# Mutating a minibinder against a HEAT repeat protein

The target was a HEAT repeat-containing protein from *Psychrobacillus*.

Target sequence: MGNNTIKTELPENYEELKKAANRTASWKSRYDAVVELGKYNHSQVKDILRTRLANDPVYKVQEAAFQSLLDFGEEAQLPKRKKFELVKGANKVFVRVKKSLPKDHTFEEFLTKLKRMRIDVYDTYEGDKGDEFKTWLENEWSNLK

Starting minibinder: QYLEDEELQSLGFSIFNVVAERFLENGGGEKDLKKIAEEEFEKFGMGPEEFDYEYARAFLEKELKNAGPEDRKEIKIVLKALDILEKKAKAAQ

All structures and binding effects described here were computed, not measured.

## 1. Positions 44 and 59

The first mutant changed the binder's phenylalanine 44 to alanine and phenylalanine 59 to methionine. Phe44 had rested against target Thr24 and Asp120, and Phe59 against target Arg116.

Predicted binding was greatly reduced, and the starting design remained the template. No reliable complex emerged. Losing two broad aromatic surfaces probably cost packing, though their effects could not be separated.

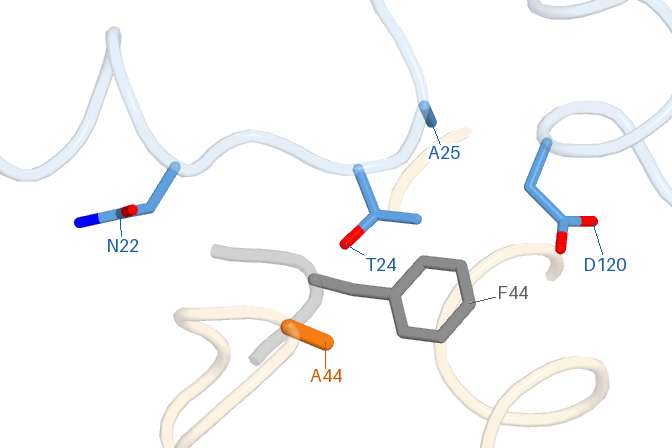
Phenylalanine 44 (gray) to alanine (orange), with target Thr24, Ala25 and Asp120 in blue. Throughout, dashed lines are the polar contacts of just the one model drawn; a bond that most other predictions lack is treated as absent in the text.

## 2. Positions 63 and 70

Next came glutamate 63 to glutamine and glutamate 70 to phenylalanine. Glu63 had formed a salt bridge with target Lys113, while Glu70 only grazed target Lys99.

The calculation strongly disfavored the pair and could not place the binder with confidence. Glutamine has glutamate's shape without its charge, so losing the bridge was a plausible cause.

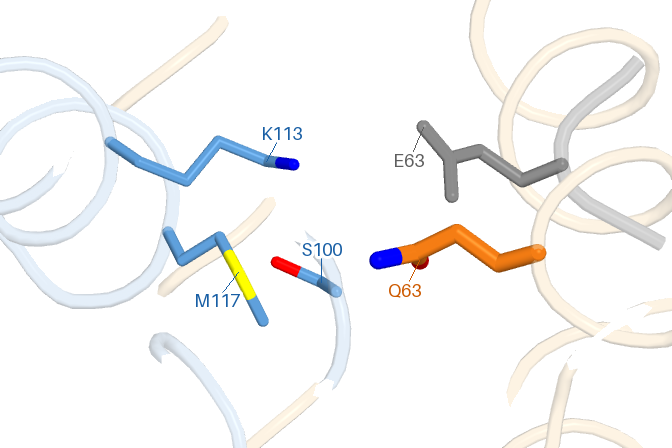
Glutamate 63 to glutamine, near target Lys113 and Met117.

## 3. Positions 18 and 71

This mutant combined valine 18 to glutamate with aspartate 71 to leucine. Val18 had leaned on target Arg118, and Asp71 had scarcely reached target Arg96.

It was predicted to bind far worse, and its position on the target was uncertain. A charged side chain may have been a poor substitute for valine's compact hydrocarbon, even beside an arginine.

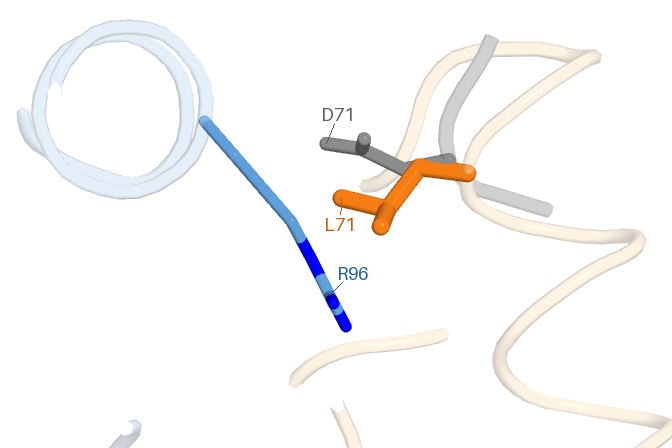
Aspartate 71 to leucine, overlaid on the template near target Arg96.

## 4. Position 14

Serine 14 to threonine altered a first-helix residue that hydrogen-bonded to the target backbone at Met117 and Ile119 and touched target Arg118.

Predicted binding was improved, and this mutant became the template. Thr14 still hydrogen-bonded to both residues, although a bond between the two backbones was lost, and its packing extended to target Ile119 and Asp120. Threonine keeps the hydroxyl and adds a methyl group, which likely filled spare room.

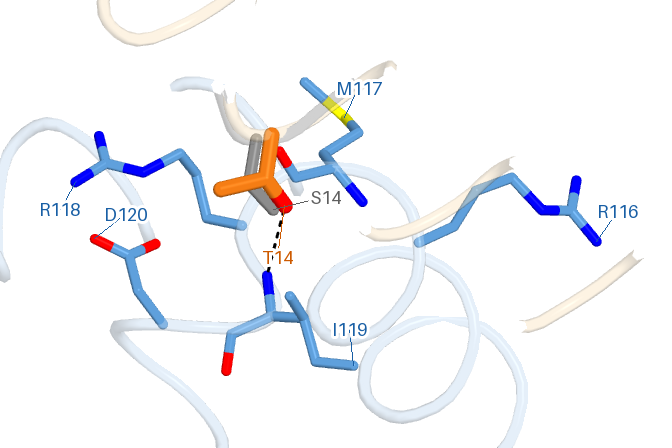
Serine 14 to threonine, beside target Arg116 through Asp120.

## 5. Positions 14 and 21

Here threonine 14 to serine accompanied glutamate 21 to tyrosine. Thr14 had nestled against target Met117 through Asp120, and Glu21 had paired with the positive charge of target Arg118.

The combination was predicted to be very harmful and gave no dependable structure. Giving up both the methyl group and the salt bridge was the likely cost.

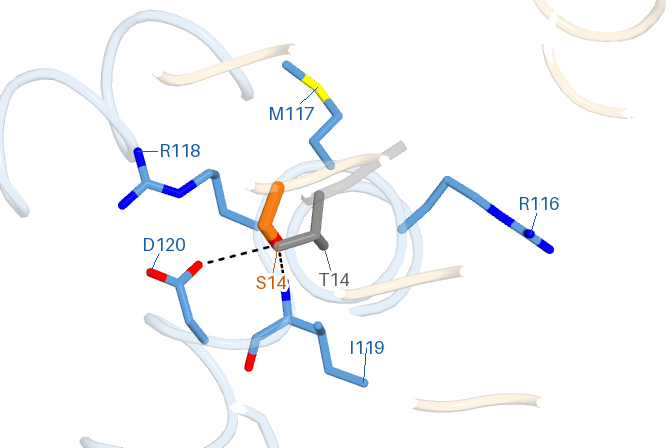
Threonine 14 to serine, beside target Arg116 through Asp120.

## 6. Position 74

Glutamate 74 to aspartate shortened a fourth-helix side chain that lay against target Arg96 and formed a salt bridge with it.

Predicted binding was essentially unchanged, and the template kept glutamate. Asp74 held the bridge without the packing, suggesting that charge sufficed in this background.

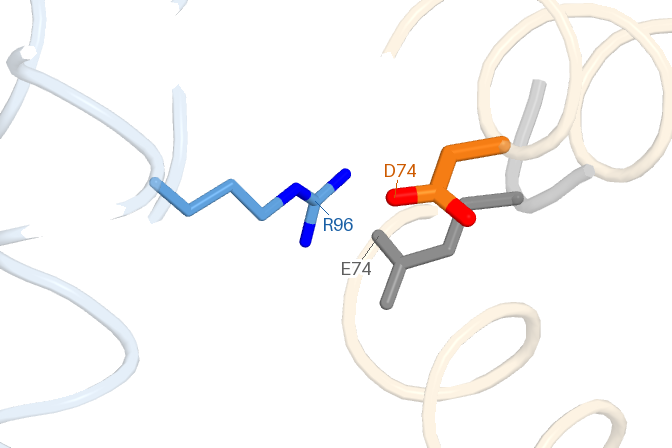
Glutamate 74 to aspartate, with target Arg96.

## 7. Positions 10 and 21

Serine 10 to alanine was paired with glutamate 21 to arginine. Ser10 had touched target Ile119, and Glu21 had bridged to target Arg118.

The mutant was heavily disfavored by the calculation, with no trustworthy binding arrangement. Arg21 would have brought a positive charge close to the target's arginines, so repulsion was a reasonable suspect.

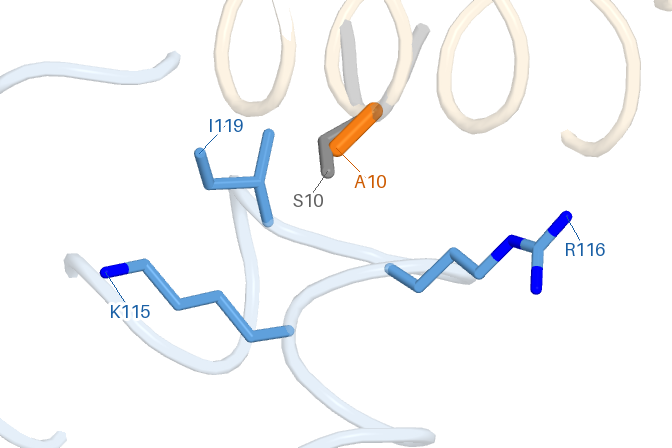
Serine 10 to alanine, near target Lys115, Arg116 and Ile119.

## 8. Position 43

Lysine 43 to leucine replaced a second-helix residue that only brushed target Asn22 and Thr24.

Predicted binding was reduced, so lysine stayed. Leu43 made a backbone hydrogen bond to target Thr24, and binder Phe13 and Phe59 gained contact with target Met117. These gains did not explain the decline.

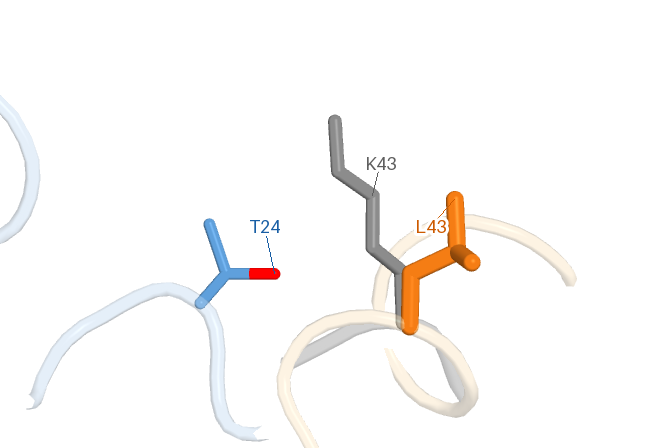
Lysine 43 to leucine, beside target Thr24.

## 9. Positions 10 and 21

Serine 10 to tryptophan and glutamate 21 to tryptophan replaced the residues contacting target Ile119 and Arg118, respectively.

Together they were predicted to be severely damaging. Yet Trp10 lay against target Lys115 and Ile119, Trp21 against target Val93, Arg96 and Arg118, and binder Asp71 reached target Ser100. The added contact apparently could not offset the lost salt bridge or the difficulty of fitting such bulky rings.

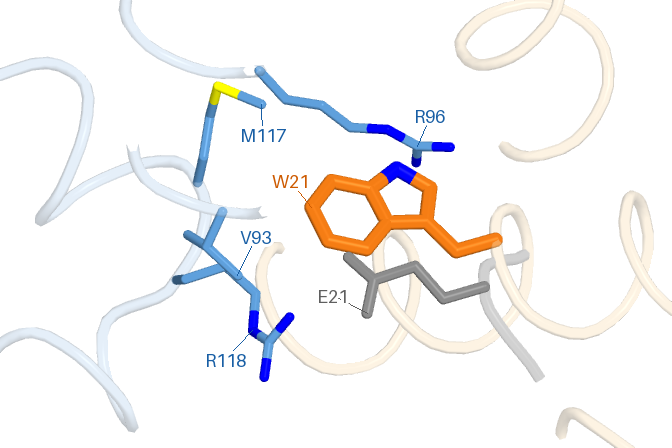
Glutamate 21 to tryptophan, among target Val93, Arg96 and Arg118.

## 10. Positions 43 and 44

Two neighbors changed together: lysine 43 to glutamate and phenylalanine 44 to glutamate. Lys43 had skimmed target Asn22 and Thr24, while Phe44 sat against target Thr24 and Asp120.

Predicted binding fell sharply, and no convincing complex formed. The mutations removed an aromatic surface and probably put repelling negative charge near target Asp120.

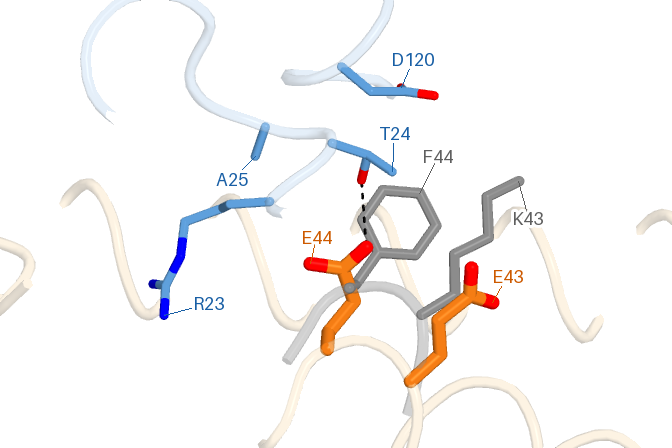
Lysine 43 and phenylalanine 44 to glutamate, near target Thr24, Ala25 and Asp120.

## 11. Positions 10 and 43

This mutant carried serine 10 to asparagine and lysine 43 to arginine. Ser10 had contacted target Ile119, and Lys43 had lightly touched target Asn22 and Thr24.

It was predicted to bind far better and became the template. Asn10 now rested on target Arg116, and Arg43 made a backbone hydrogen bond to target Thr24. Either mutation may have helped, but Leu43 had made the same bond and fared worse, so that bond alone was an unlikely explanation.

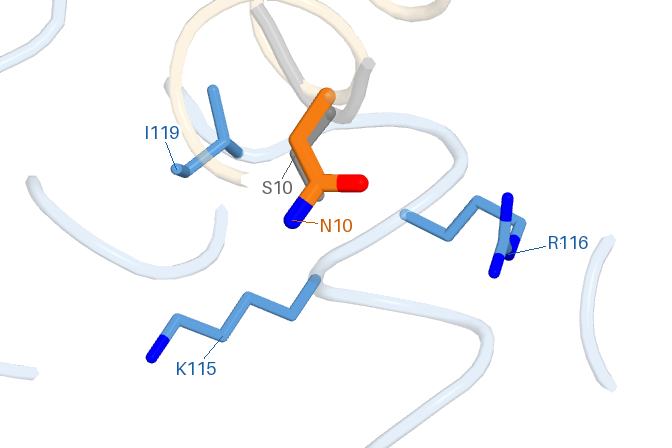
Serine 10 to asparagine, near target Lys115, Arg116 and Ile119.

## 12. Position 74

Glutamate 74 to aspartate recurred on the new template, where Glu74 still had both packing and a salt bridge with target Arg96.

This time the mutation was predicted to be harmful, and glutamate stayed. Asp74 again kept only the bridge. The same contact change had been tolerated earlier, so its cost seemed to depend on the surrounding design.

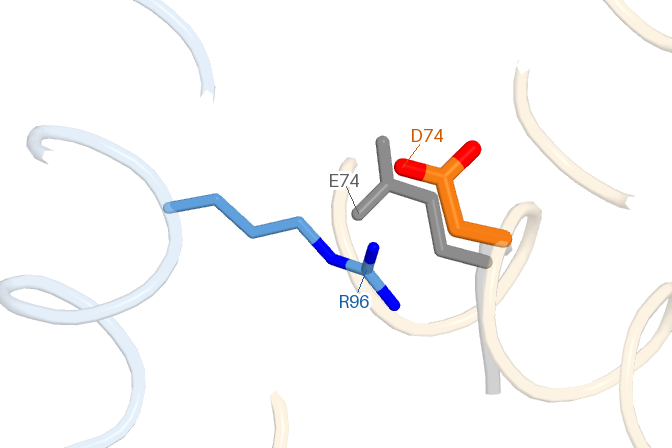
Glutamate 74 to aspartate, facing target Arg96.

## 13. Positions 21 and 43

Glutamate 21 to tyrosine came with arginine 43 to leucine. In this template Glu21 bridged to target Arg96 and Arg118, and Arg43 had its backbone bond to target Thr24.

The calculation strongly disfavored the mutant and left its placement unresolved. Lost salt bridges may have compounded the effect of Leu43, which had already been disfavored alone.

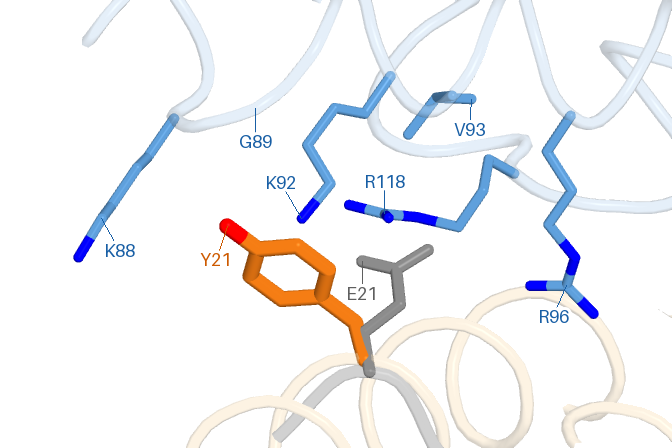
Glutamate 21 to tyrosine, overlaid on the template near target Val93, Arg96 and Arg118.

## 14. Positions 11 and 21

The mutations here were leucine 11 to isoleucine and glutamate 21 to isoleucine. Leu11 had only marginal contact with target Ala25 and Ile119, while Glu21 paired with target Arg96 and Arg118.

The pair was predicted to be tolerated, but was not carried forward. Ile11 settled against target Ala25, and binder Asn10 reached target Lys115. Ile21 hardly met target Arg118, and binder Asn17 lost its hold on target Arg96. The salt bridges were therefore dispensable here, perhaps because new packing compensated.

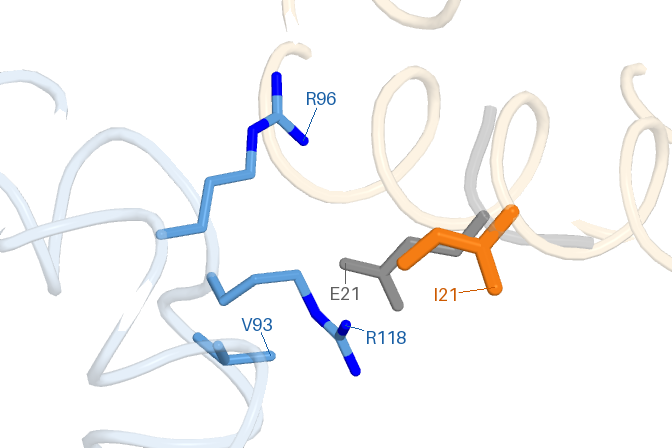
Glutamate 21 to isoleucine, with target Val93, Arg96 and Arg118.

## 15. Positions 10 and 18

Asparagine 10 to tyrosine and valine 18 to tryptophan enlarged residues that rested on target Arg116 and Arg118, respectively.

Predicted binding was much reduced. Tyr10 spread over target Lys115, Arg116 and Ile119, and Trp18 added a hydrogen bond to target Asp120. However, binder Phe13 and Thr14 lost packing against target Arg116 and Ile119, respectively, and binder Arg43 lost its backbone bond. The large rings probably nudged the existing interface out of place.

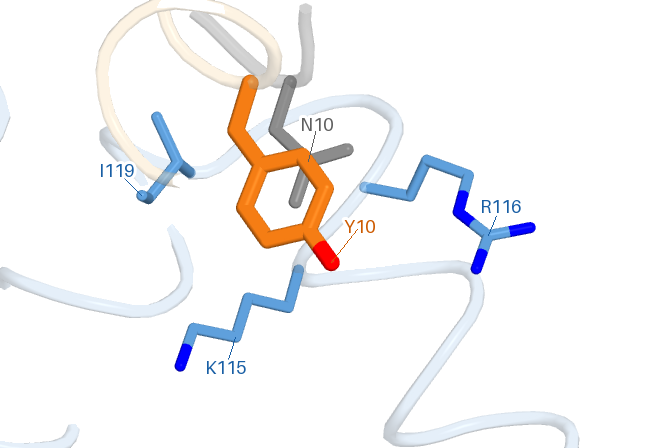
Asparagine 10 to tyrosine, near target Lys115, Arg116 and Ile119.

## 16. Positions 59 and 71

Phenylalanine 59 to tyrosine was joined by aspartate 71 to leucine. Phe59 had lain against target Arg116, while Asp71 made only glancing contact with target Arg96 and Ser100.

The pair was predicted to be advantageous and was kept. Tyr59 preserved the ring's contact, and Leu71 packed against target Ser100. That closer fit may have helped, though neither mutation was tested alone. Leucine's presence here also suggested that Glu18 had been the main problem in mutant 3.

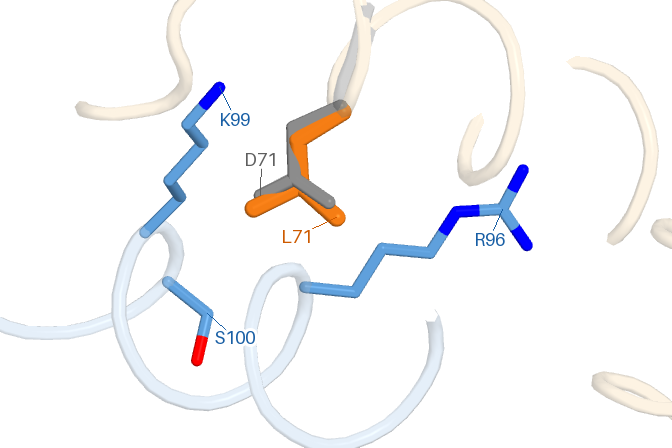
Aspartate 71 to leucine, beside target Arg96, Lys99 and Ser100.

## The resulting design

Mutant 16 was the best overall and was predicted to bind far better than the start. It carried Asn10, Thr14, Arg43, Tyr59 and Leu71, and its interface was modelled with confidence.

Final sequence: QYLEDEELQNLGFTIFNVVAERFLENGGGEKDLKKIAEEEFERFGMGPEEFDYEYARAYLEKELKNAGPELRKEIKIVLKALDILEKKAKAAQ

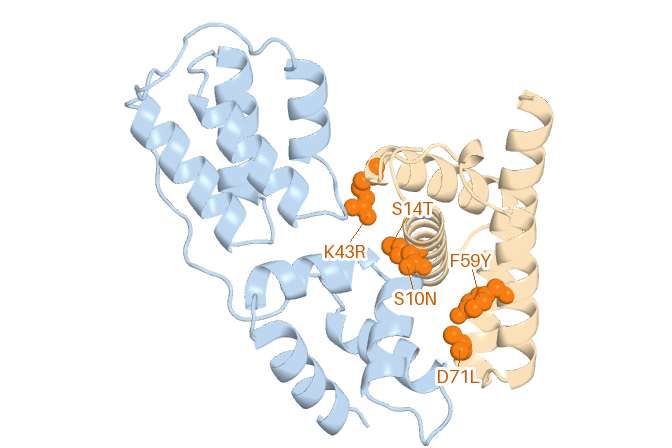
The final complex, with the target pale blue, the binder pale orange and the mutated side chains as orange spheres.

## What this target wants from a binder

The modelled interface centered on target Arg116 through Asp120. The predictions favored threonine at binder position 14, where it both hydrogen-bonded and packed against this stretch. Around it, the best binder used modestly sized Asn10, Asn17 and Val18, with aromatic rings at 13, 44 and 59. Binder Arg43 was favored together with Asn10, and Leu71 together with Tyr59.

Acidic binder residues met the target's positive charges: Glu21 with Arg118, Glu63 with Lys113, and Glu74 with Arg96. Glutamate was safer than aspartate at 74, while position 21 tolerated isoleucine alongside Ile11.

The predictions disfavored leucine at 43. They also disfavored large rings at 10, 18 or 21, arginine at 21, glutamate at 18, 43 or 44, and loss of the charge at 63 or the rings at 44 and 59, although all of these came from double mutants. Extra contacts did not reliably improve predicted binding, and the favored mutants largely preserved the existing interface.